How does one binder satisfy a surface where greasy side chains lie beside charges and exposed backbone? That is the problem posed by this site on a NIPSNAP domain-containing protein from Pseudomonas, which spans both helices and a strand. The binder is a nanobody (VHH), with binding loops CDR1, CDR2 and CDR3.

Target sequence: MITCHVKYVIDPYQLAEFEAYSKAWIGIVQRLGGTHHGYFLPSEGASNIAYCLFSFSSLAEYERYRQAALSDPQSTALVASVVEKKFILSYERSFMRPLLS

Starting nanobody: QVQLVESGGGMVQPGGSLRLSCAASGFSIFLYSMSWVRRAPGKGPEWVSTIDVELFRNYYADSVKGRFTISRDNAKNTLYLQMNSLKPEDTALYYCARARFSQNRLAGLDHWGQGTQVTVSS

Predicted complex (target, then binder):
Amino acid sequence: MITCHVKYVIDPYQLAEFEAYSKAWIGIVQRLGGTHHGYFLPSEGASNIAYCLFSFSSLAEYERYRQAALSDPQSTALVASVVEKKFILSYERSFMRPLLS
Amino acid sequence: QVQLVESGGGMVQPGGSLRLSCAASGFSIFLYSMSWVRRAPGKGPEWVSTIDVELFRNYYADSVKGRFTISRDNAKNTLYLQMNSLKPEDTALYYCARARFSQNRLAGLDHWGQGTQVTVSS
């Protein structure tokens, strides 16, 4: 099992846009064969930093998911909104070995 | 061990074409955003192009848009830069780099190749 961790730096004036983007991706990842563990958004003492975690059985399954997302109309529409509105200032993606028990 | 090795540079006349290659090892290029960066003699680094993993987009500096095309072959783990309609101002040492997304395109480059020289002169 492999877990994808993403740290997002968000335009602080567009947190609502990032939240809508995140909600949609939870559904897409699950539909395309992943296990989404959620987005973790700013709360008390908030900053413009968010995290998300999702898993696949292997990097090969993650690569299949990525290829499917490239041709998926819902995912392509979502990433187009980021390109247009620029609510993500930067992100950092890491692939991690989960330790769950 | 992450390694990036550029090739395909050379001397070409204005209006000519070259295709640069960047062979990657130690990681899958399908998992990362990848960039081309160039450094002209006596100048600092200039971002040229990025293929982005999350946004499914290829991006280009205005100075090369319409003339250069970034691509990759995931099976060969190789990044490419097709350069057409070359101009003397494209003369530079060209690097490929592994990237994370940032709106500052030079930020977040964590591994660089040694570069391949492109010289455009009449």

All structures and binding effects here are predictions from computer models, not measurements. Numbering runs sequentially along each chain, without an antibody scheme, and residues belong to the binder unless marked as the target's. Each variant is built on and compared with the template, the best design so far.

In CDR2, E54 hydrogen-bonds to target Y8, Y21 and Y91 and pairs with target R93, while L55 rests on target V82 and V83. In CDR3, S102 grazes target S90. Is E54M/L55A/S102T favorable?

Result: No, it is predicted to be unfavorable. No reliable pose emerges. Lost polar bonds and a shrunken hydrophobic side chain may both contribute.

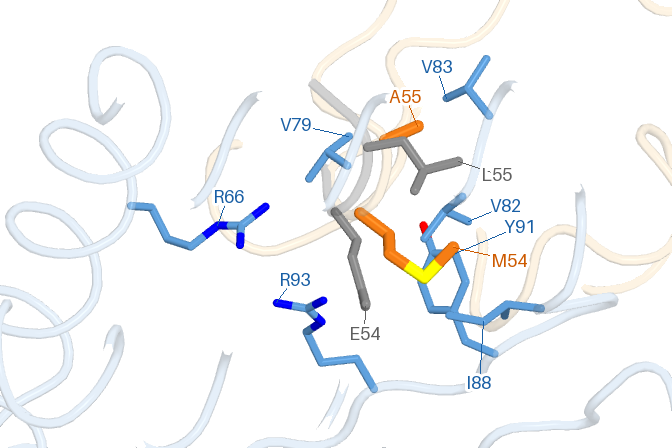
E54M/L55A near target V82, V83, Y91 and R93, with old side chains gray, new ones orange and target residues blue. These views use one predicted model apiece and draw its polar contacts as dashes; the text goes by what most predictions agree on, which may be fewer bonds.

Q103 in CDR3 hydrogen-bonds to the backbone of target I88 and touches target L89. If only improvements count, does Q103I qualify?

Result: It doesn't; predicted binding is flat. Isoleucine meets target Y91, S102 gains a backbone bond to that residue, and F30 reaches target L70. Gains apparently offset losses, and the template stays.

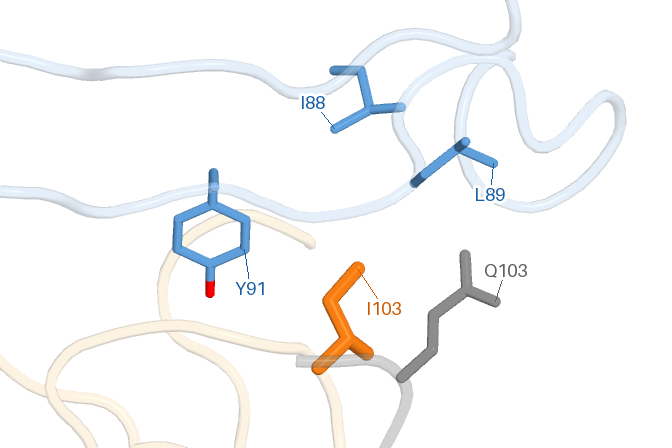
Q103I with target I88, L89 and Y91, the old binder overlaid on the new pose.

L31 in CDR1 nestles among target L59, Y62 and F95, D52 in CDR2 hydrogen-bonds to target Y91, and R100 in CDR3 lies against target E92. Does L31M/D52F/R100F help or hurt?

Result: It hurts predicted binding badly. The model finds no convincing placement, and no single substitution can be blamed.

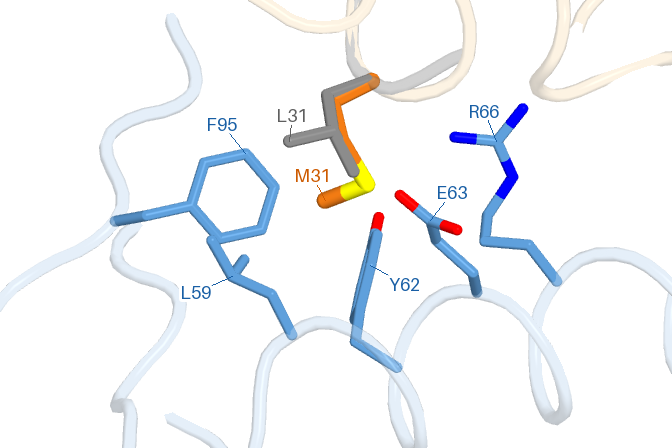
L31M overlaid on the template's pose, among target L59, Y62 and F95.

F30 in CDR1 covers target E63, R66 and Q67, D52 bonds to target Y91, and F101 in CDR3 leans on target S90 and Y91. Is F30Y/D52T/F101W favorable?

Result: No, it is computed to be strongly unfavorable. Without a dependable pose, the larger rings and the change at 52 all remain suspects.

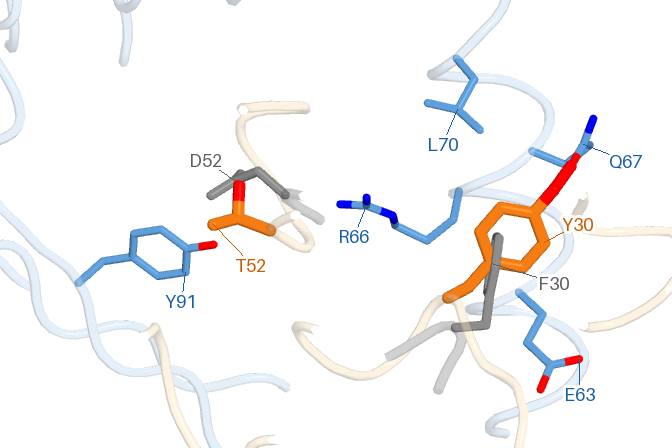
F30Y/D52T with target E63, R66, Q67 and Y91.

D52L alone replaces that hydrogen-bond partner of target Y91. Does it qualify as an improvement?

Result: It doesn't; predicted binding falls sharply. The pose becomes uncertain, and the isolated change suggests that position 52 tolerates a hydrophobic side chain poorly.

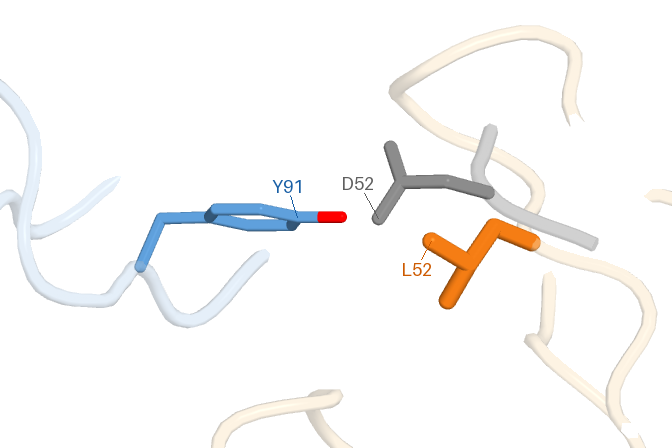
D52L beside target Y91.

D52N/E54Q/F101I turns two acids into amides and replaces a ring. All three old residues touch target Y91, and E54 also pairs with target R93. Does this help or hurt?

Result: It helps predicted binding, and this variant becomes the template. N52 has no lasting target contact, so the old bond there appears dispensable. Q54 lies against target Y91 and hydrogen-bonds to target R93, while I101 meets target E92. F30, L31 and L55 gain contacts with target L70, E63 and Y91 respectively, and Q103 leaves target L89. The loops may settle better overall, but the credit cannot be divided.

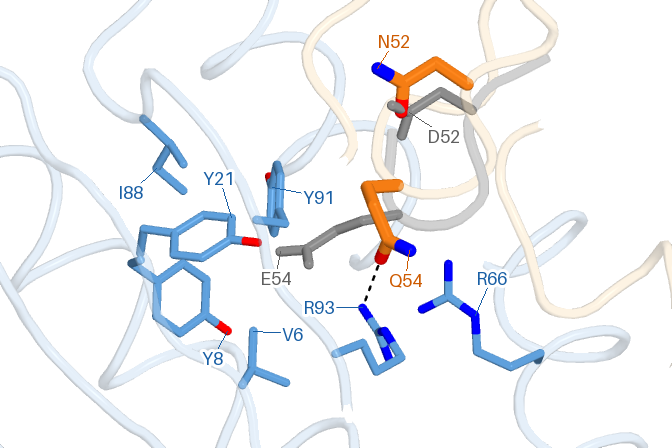
D52N/E54Q with target Y8, Y21, Y91 and R93.

S102 now shares a backbone-to-backbone hydrogen bond with target Y91. Is S102I favorable?

Result: No, it is modeled as unfavorable. Isoleucine keeps the bond and adds packing against target Y91, so the contacts do not explain the loss.

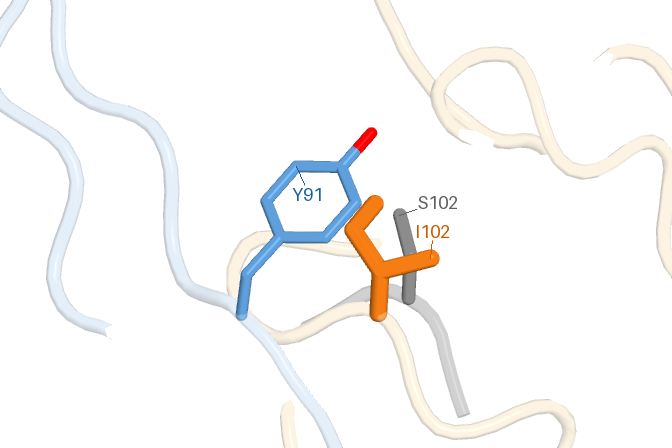
S102I beside target Y91.

Y32 in CDR1 brushes target F95, while I101 and S102 meet target E92 and Y91. Does Y32F/I101L/S102V qualify as a gain?

Result: It doesn't; expected binding drops steeply. No clear pose forms. Valine branches near the backbone like isoleucine and may share its drawback at 102, though the other substitutions could matter too.

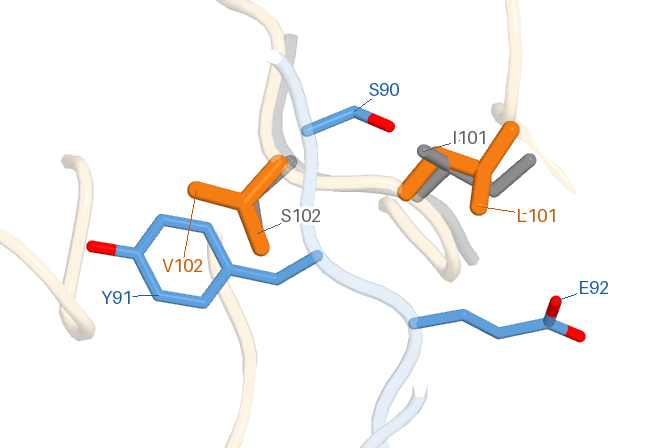
I101L/S102V with target S90, Y91 and E92.

V53 in CDR2 bonds through its backbone to target R66, Q54 bonds to target R93, and I101 touches target E92. Does V53I/Q54E/I101P help or hurt?

Result: It hurts, by prediction. I53 keeps the backbone bond, E54 forms a salt bridge with target R93, and P101 touches target E92 and R93. However, R100 loses its salt bridge to target E92, and S102 its bond to target Y91. Proline may be distorting CDR3.

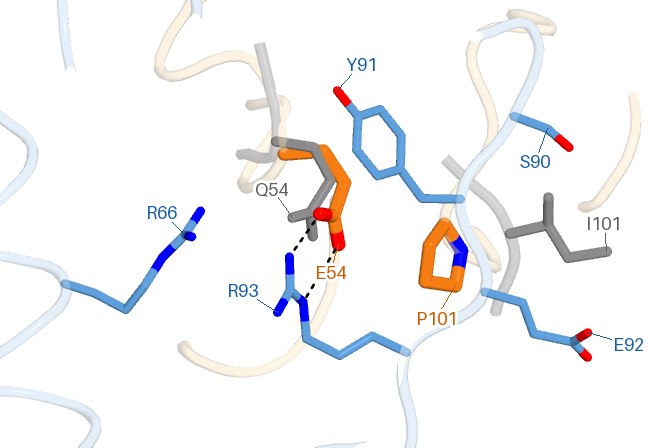
Q54E/I101P with target Y91, E92 and R93.

R57 in CDR2 rests against target V83. Is R57T favorable?

Result: No, the prediction is strongly unfavorable. Threonine makes no persistent contact and F56 loses target T76, although S102 gains packing on target Y91. Arginine's reach may help seat CDR2 against the helix.

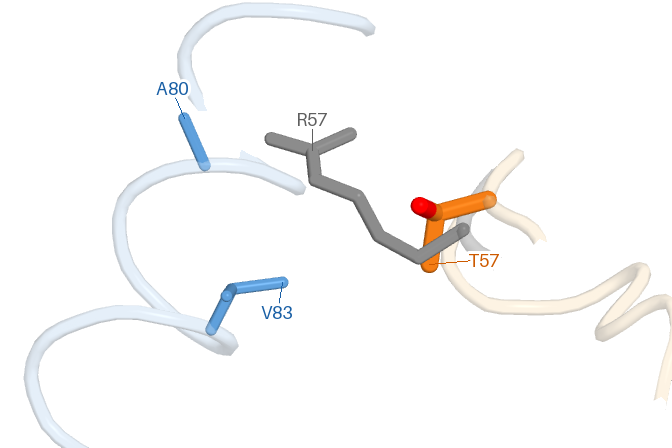
R57T with target A80 and V83.

F30 lies on target R66, Q67 and L70, L55 touches target V82, V83 and Y91, and S102 bonds to target Y91. Does F30W/L55G/S102G qualify as an improvement?

Result: It doesn't; computed binding goes far down. The binder has no trustworthy placement. Two glycines could loosen the loops, and tryptophan could crowd the helix.

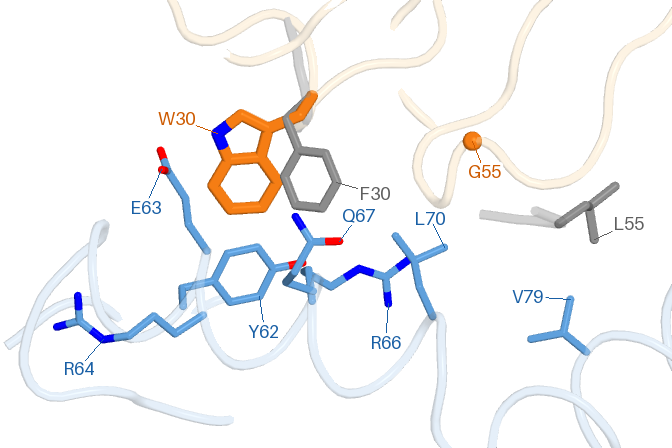
F30W/L55G overlaid on the template's pose, with target R66, Q67, L70 and V79.

L31 sits among target L59, Y62, E63 and F95, R57 on target V83, and I101 on target E92. Does L31D/R57L/I101V help or hurt?

Result: It hurts greatly in the model. The pose is unresolved. An acid in mostly hydrophobic surroundings, beside target E63, is a plausible cost, as is losing R57.

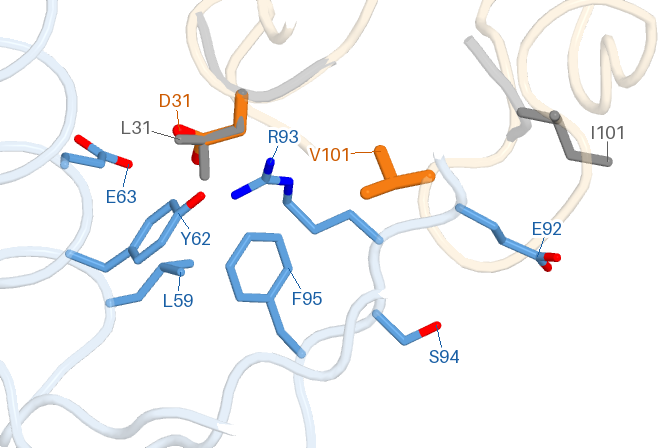
L31D/I101V overlaid on the template's pose, with target L59, Y62, E92 and F95.

F56 in CDR2 spreads across target R66, A69, L70, T76 and V79, L31 adjoins target Y62, and V53 bonds to target R66. Is L31F/V53Y/F56E favorable?

Result: No, it is expected to be highly unfavorable. No credible complex emerges. Glutamate probably suits the greasy patch under F56 poorly, and the new rings may not fit.

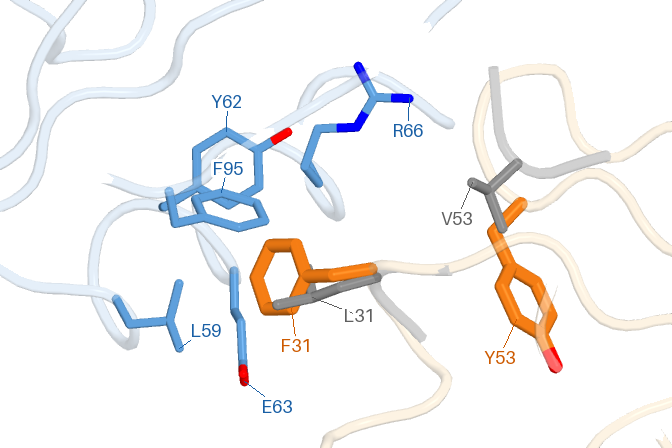
L31F/V53Y overlaid on the template's pose, with target Y62, R66 and F95.

L31 packs against target F95, which Y32 only skims, and the V53 backbone holds target R66. Does L31F/Y32H/V53A qualify as a gain?

Result: It doesn't; predicted binding is much weaker. The pose is again uncertain. Both variants carrying F31 fare badly, hinting at limited room, but neither isolates it.

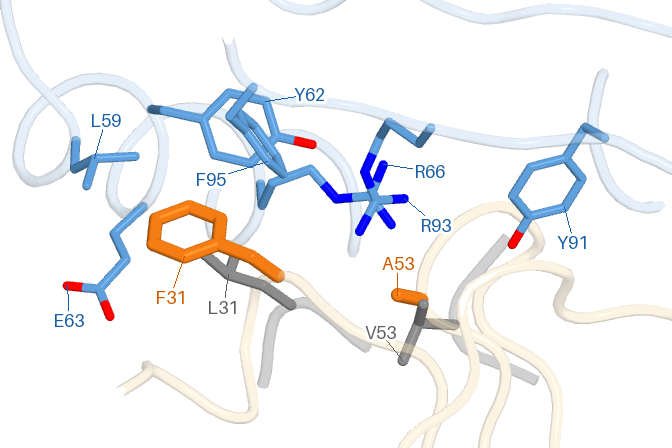
L31F/V53A with target L59, Y62, R66 and F95.

Along the strand, R100 pairs with target E92, S102 bonds to target Y91, and Q103 touches target S90. Does R100F/S102I/Q103W help or hurt?

Result: It hurts modeled binding severely. There is no firm pose to inspect, but the variant removes a salt-bridging charge and repeats a substitution that is unfavorable alone.

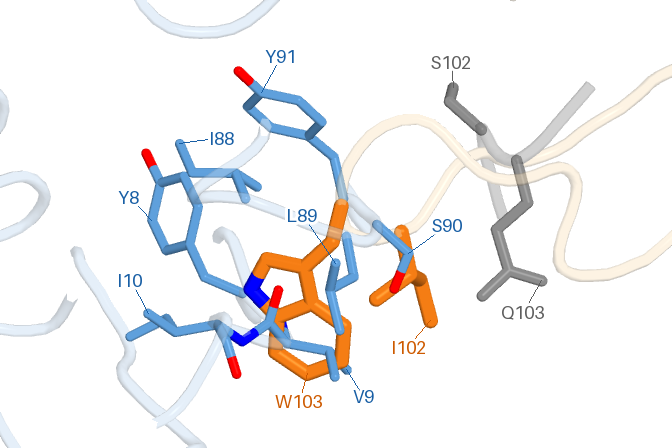
S102I/Q103W overlaid on the template's pose, with target I88, L89, S90 and Y91.

Q54 leans on target Y91 and hydrogen-bonds to target R93. Is Q54D favorable?

Result: Yes, it is predicted to be favorable, and this variant becomes the template. D54 keeps the packing and forms a salt bridge with target R93, while F56 gains target S75. Glutamate makes that bridge too, so aspartate's shorter reach may matter alongside charge, although the two are never compared in isolation.

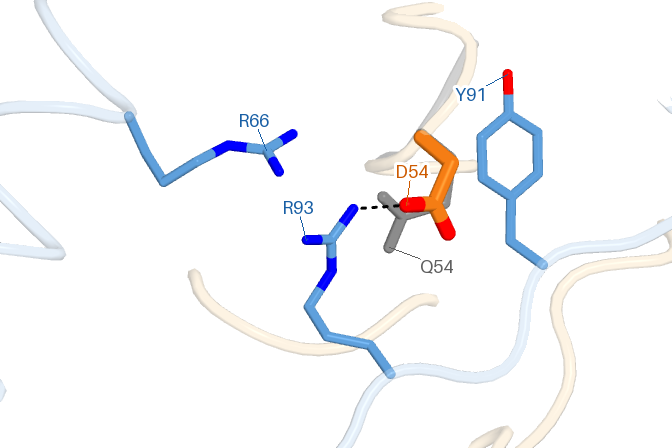
Q54D with target R66, Y91 and R93.

D54 and R100 pair with target R93 and E92, and R57 touches target V83. Does D54F/R57Y/R100K qualify as an improvement?

Result: It doesn't; expected binding falls a long way. Y57 and K100 preserve their predecessors' contacts, F54 packs against target Y8, I88 and Y91, and new hydrogen bonds appear. Yet the bridge to target R93 is gone, L55 leaves target V83 and Y91, and F56 leaves target A69. These losses seem to outweigh the gains.

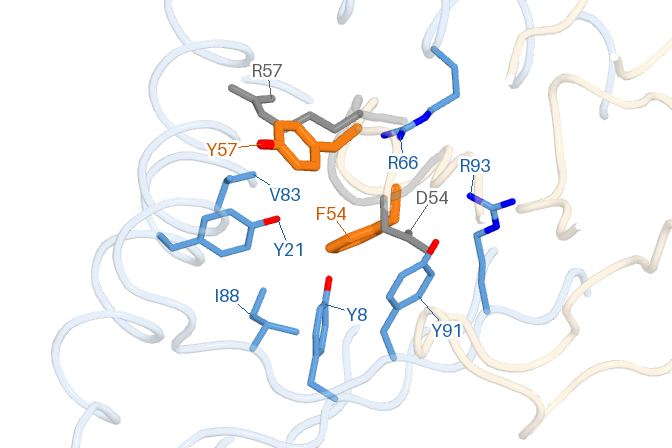
D54F/R57Y with target Y8, V83, Y91 and R93.

In CDR2, V53 bonds to target R66, while R57 rests on target V83 and Y59 just reaches it. Does V53E/R57L/Y59L help or hurt?

Result: It hurts predicted binding greatly. E53 keeps the backbone bond and pairs with target R93, D54 pairs with target R66, and N52 and D54 bond to target Y91. L57 still touches target V83, but L59 makes no stable contact, L55 loses target V83 and Y91, and F56 loses target S75. Extra polar bonds apparently cannot make up for disturbed packing.

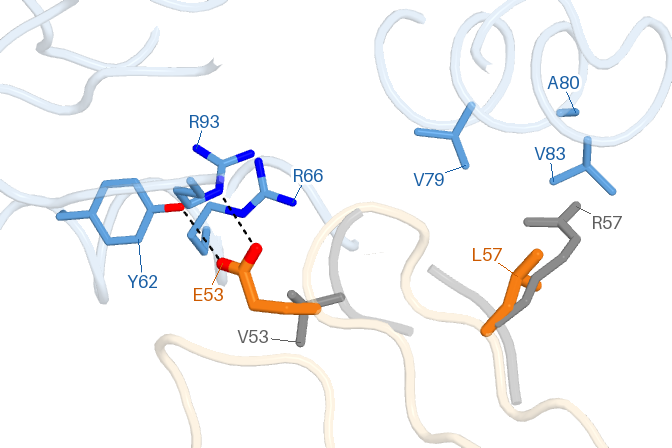
V53E/R57L with target R66, V83 and R93.

The best design overall carries D52N/E54D/F101I. It is predicted to bind far better than the start, with moderate confidence in its modeled interface.

Final nanobody: QVQLVESGGGMVQPGGSLRLSCAASGFSIFLYSMSWVRRAPGKGPEWVSTINVDLFRNYYADSVKGRFTISRDNAKNTLYLQMNSLKPEDTALYYCARARISQNRLAGLDHWGQGTQVTVSS

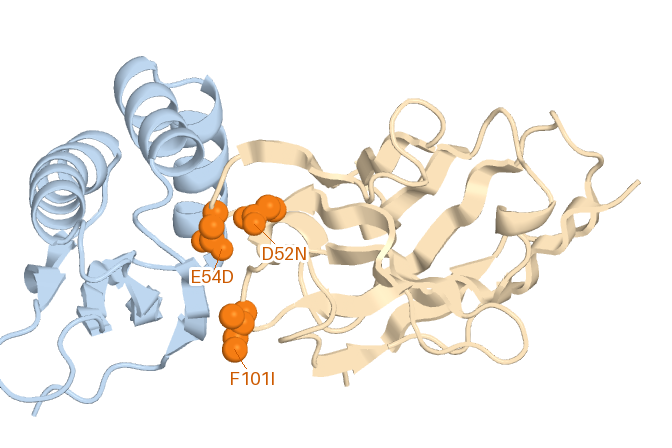
The final complex, with the target pale blue, the binder pale orange and side chains that differ from the start as orange spheres.

The predictions favor hydrophobic side chains against the helices: F30 over target R66 and L70, L31 beside target L59 and Y62, L55 on target V82 and V83, and F56 across target A69, L70 and V79. These positions change only in combinations, so their individual needs are inferred. Single substitutions give firmer support to aspartate at 54, facing target R93, arginine at 57 against target V83, and serine at 102, whose backbone bonds to target Y91. The favored design also has a small polar asparagine at 52, with R100 and I101 meeting target E92.

The models argue against a hydrophobic residue at 52, threonine at 57 and isoleucine at 102, and less directly against acids on the greasy patches. They also suggest avoiding extra contacts that come at the cost of L55 and F56 packing.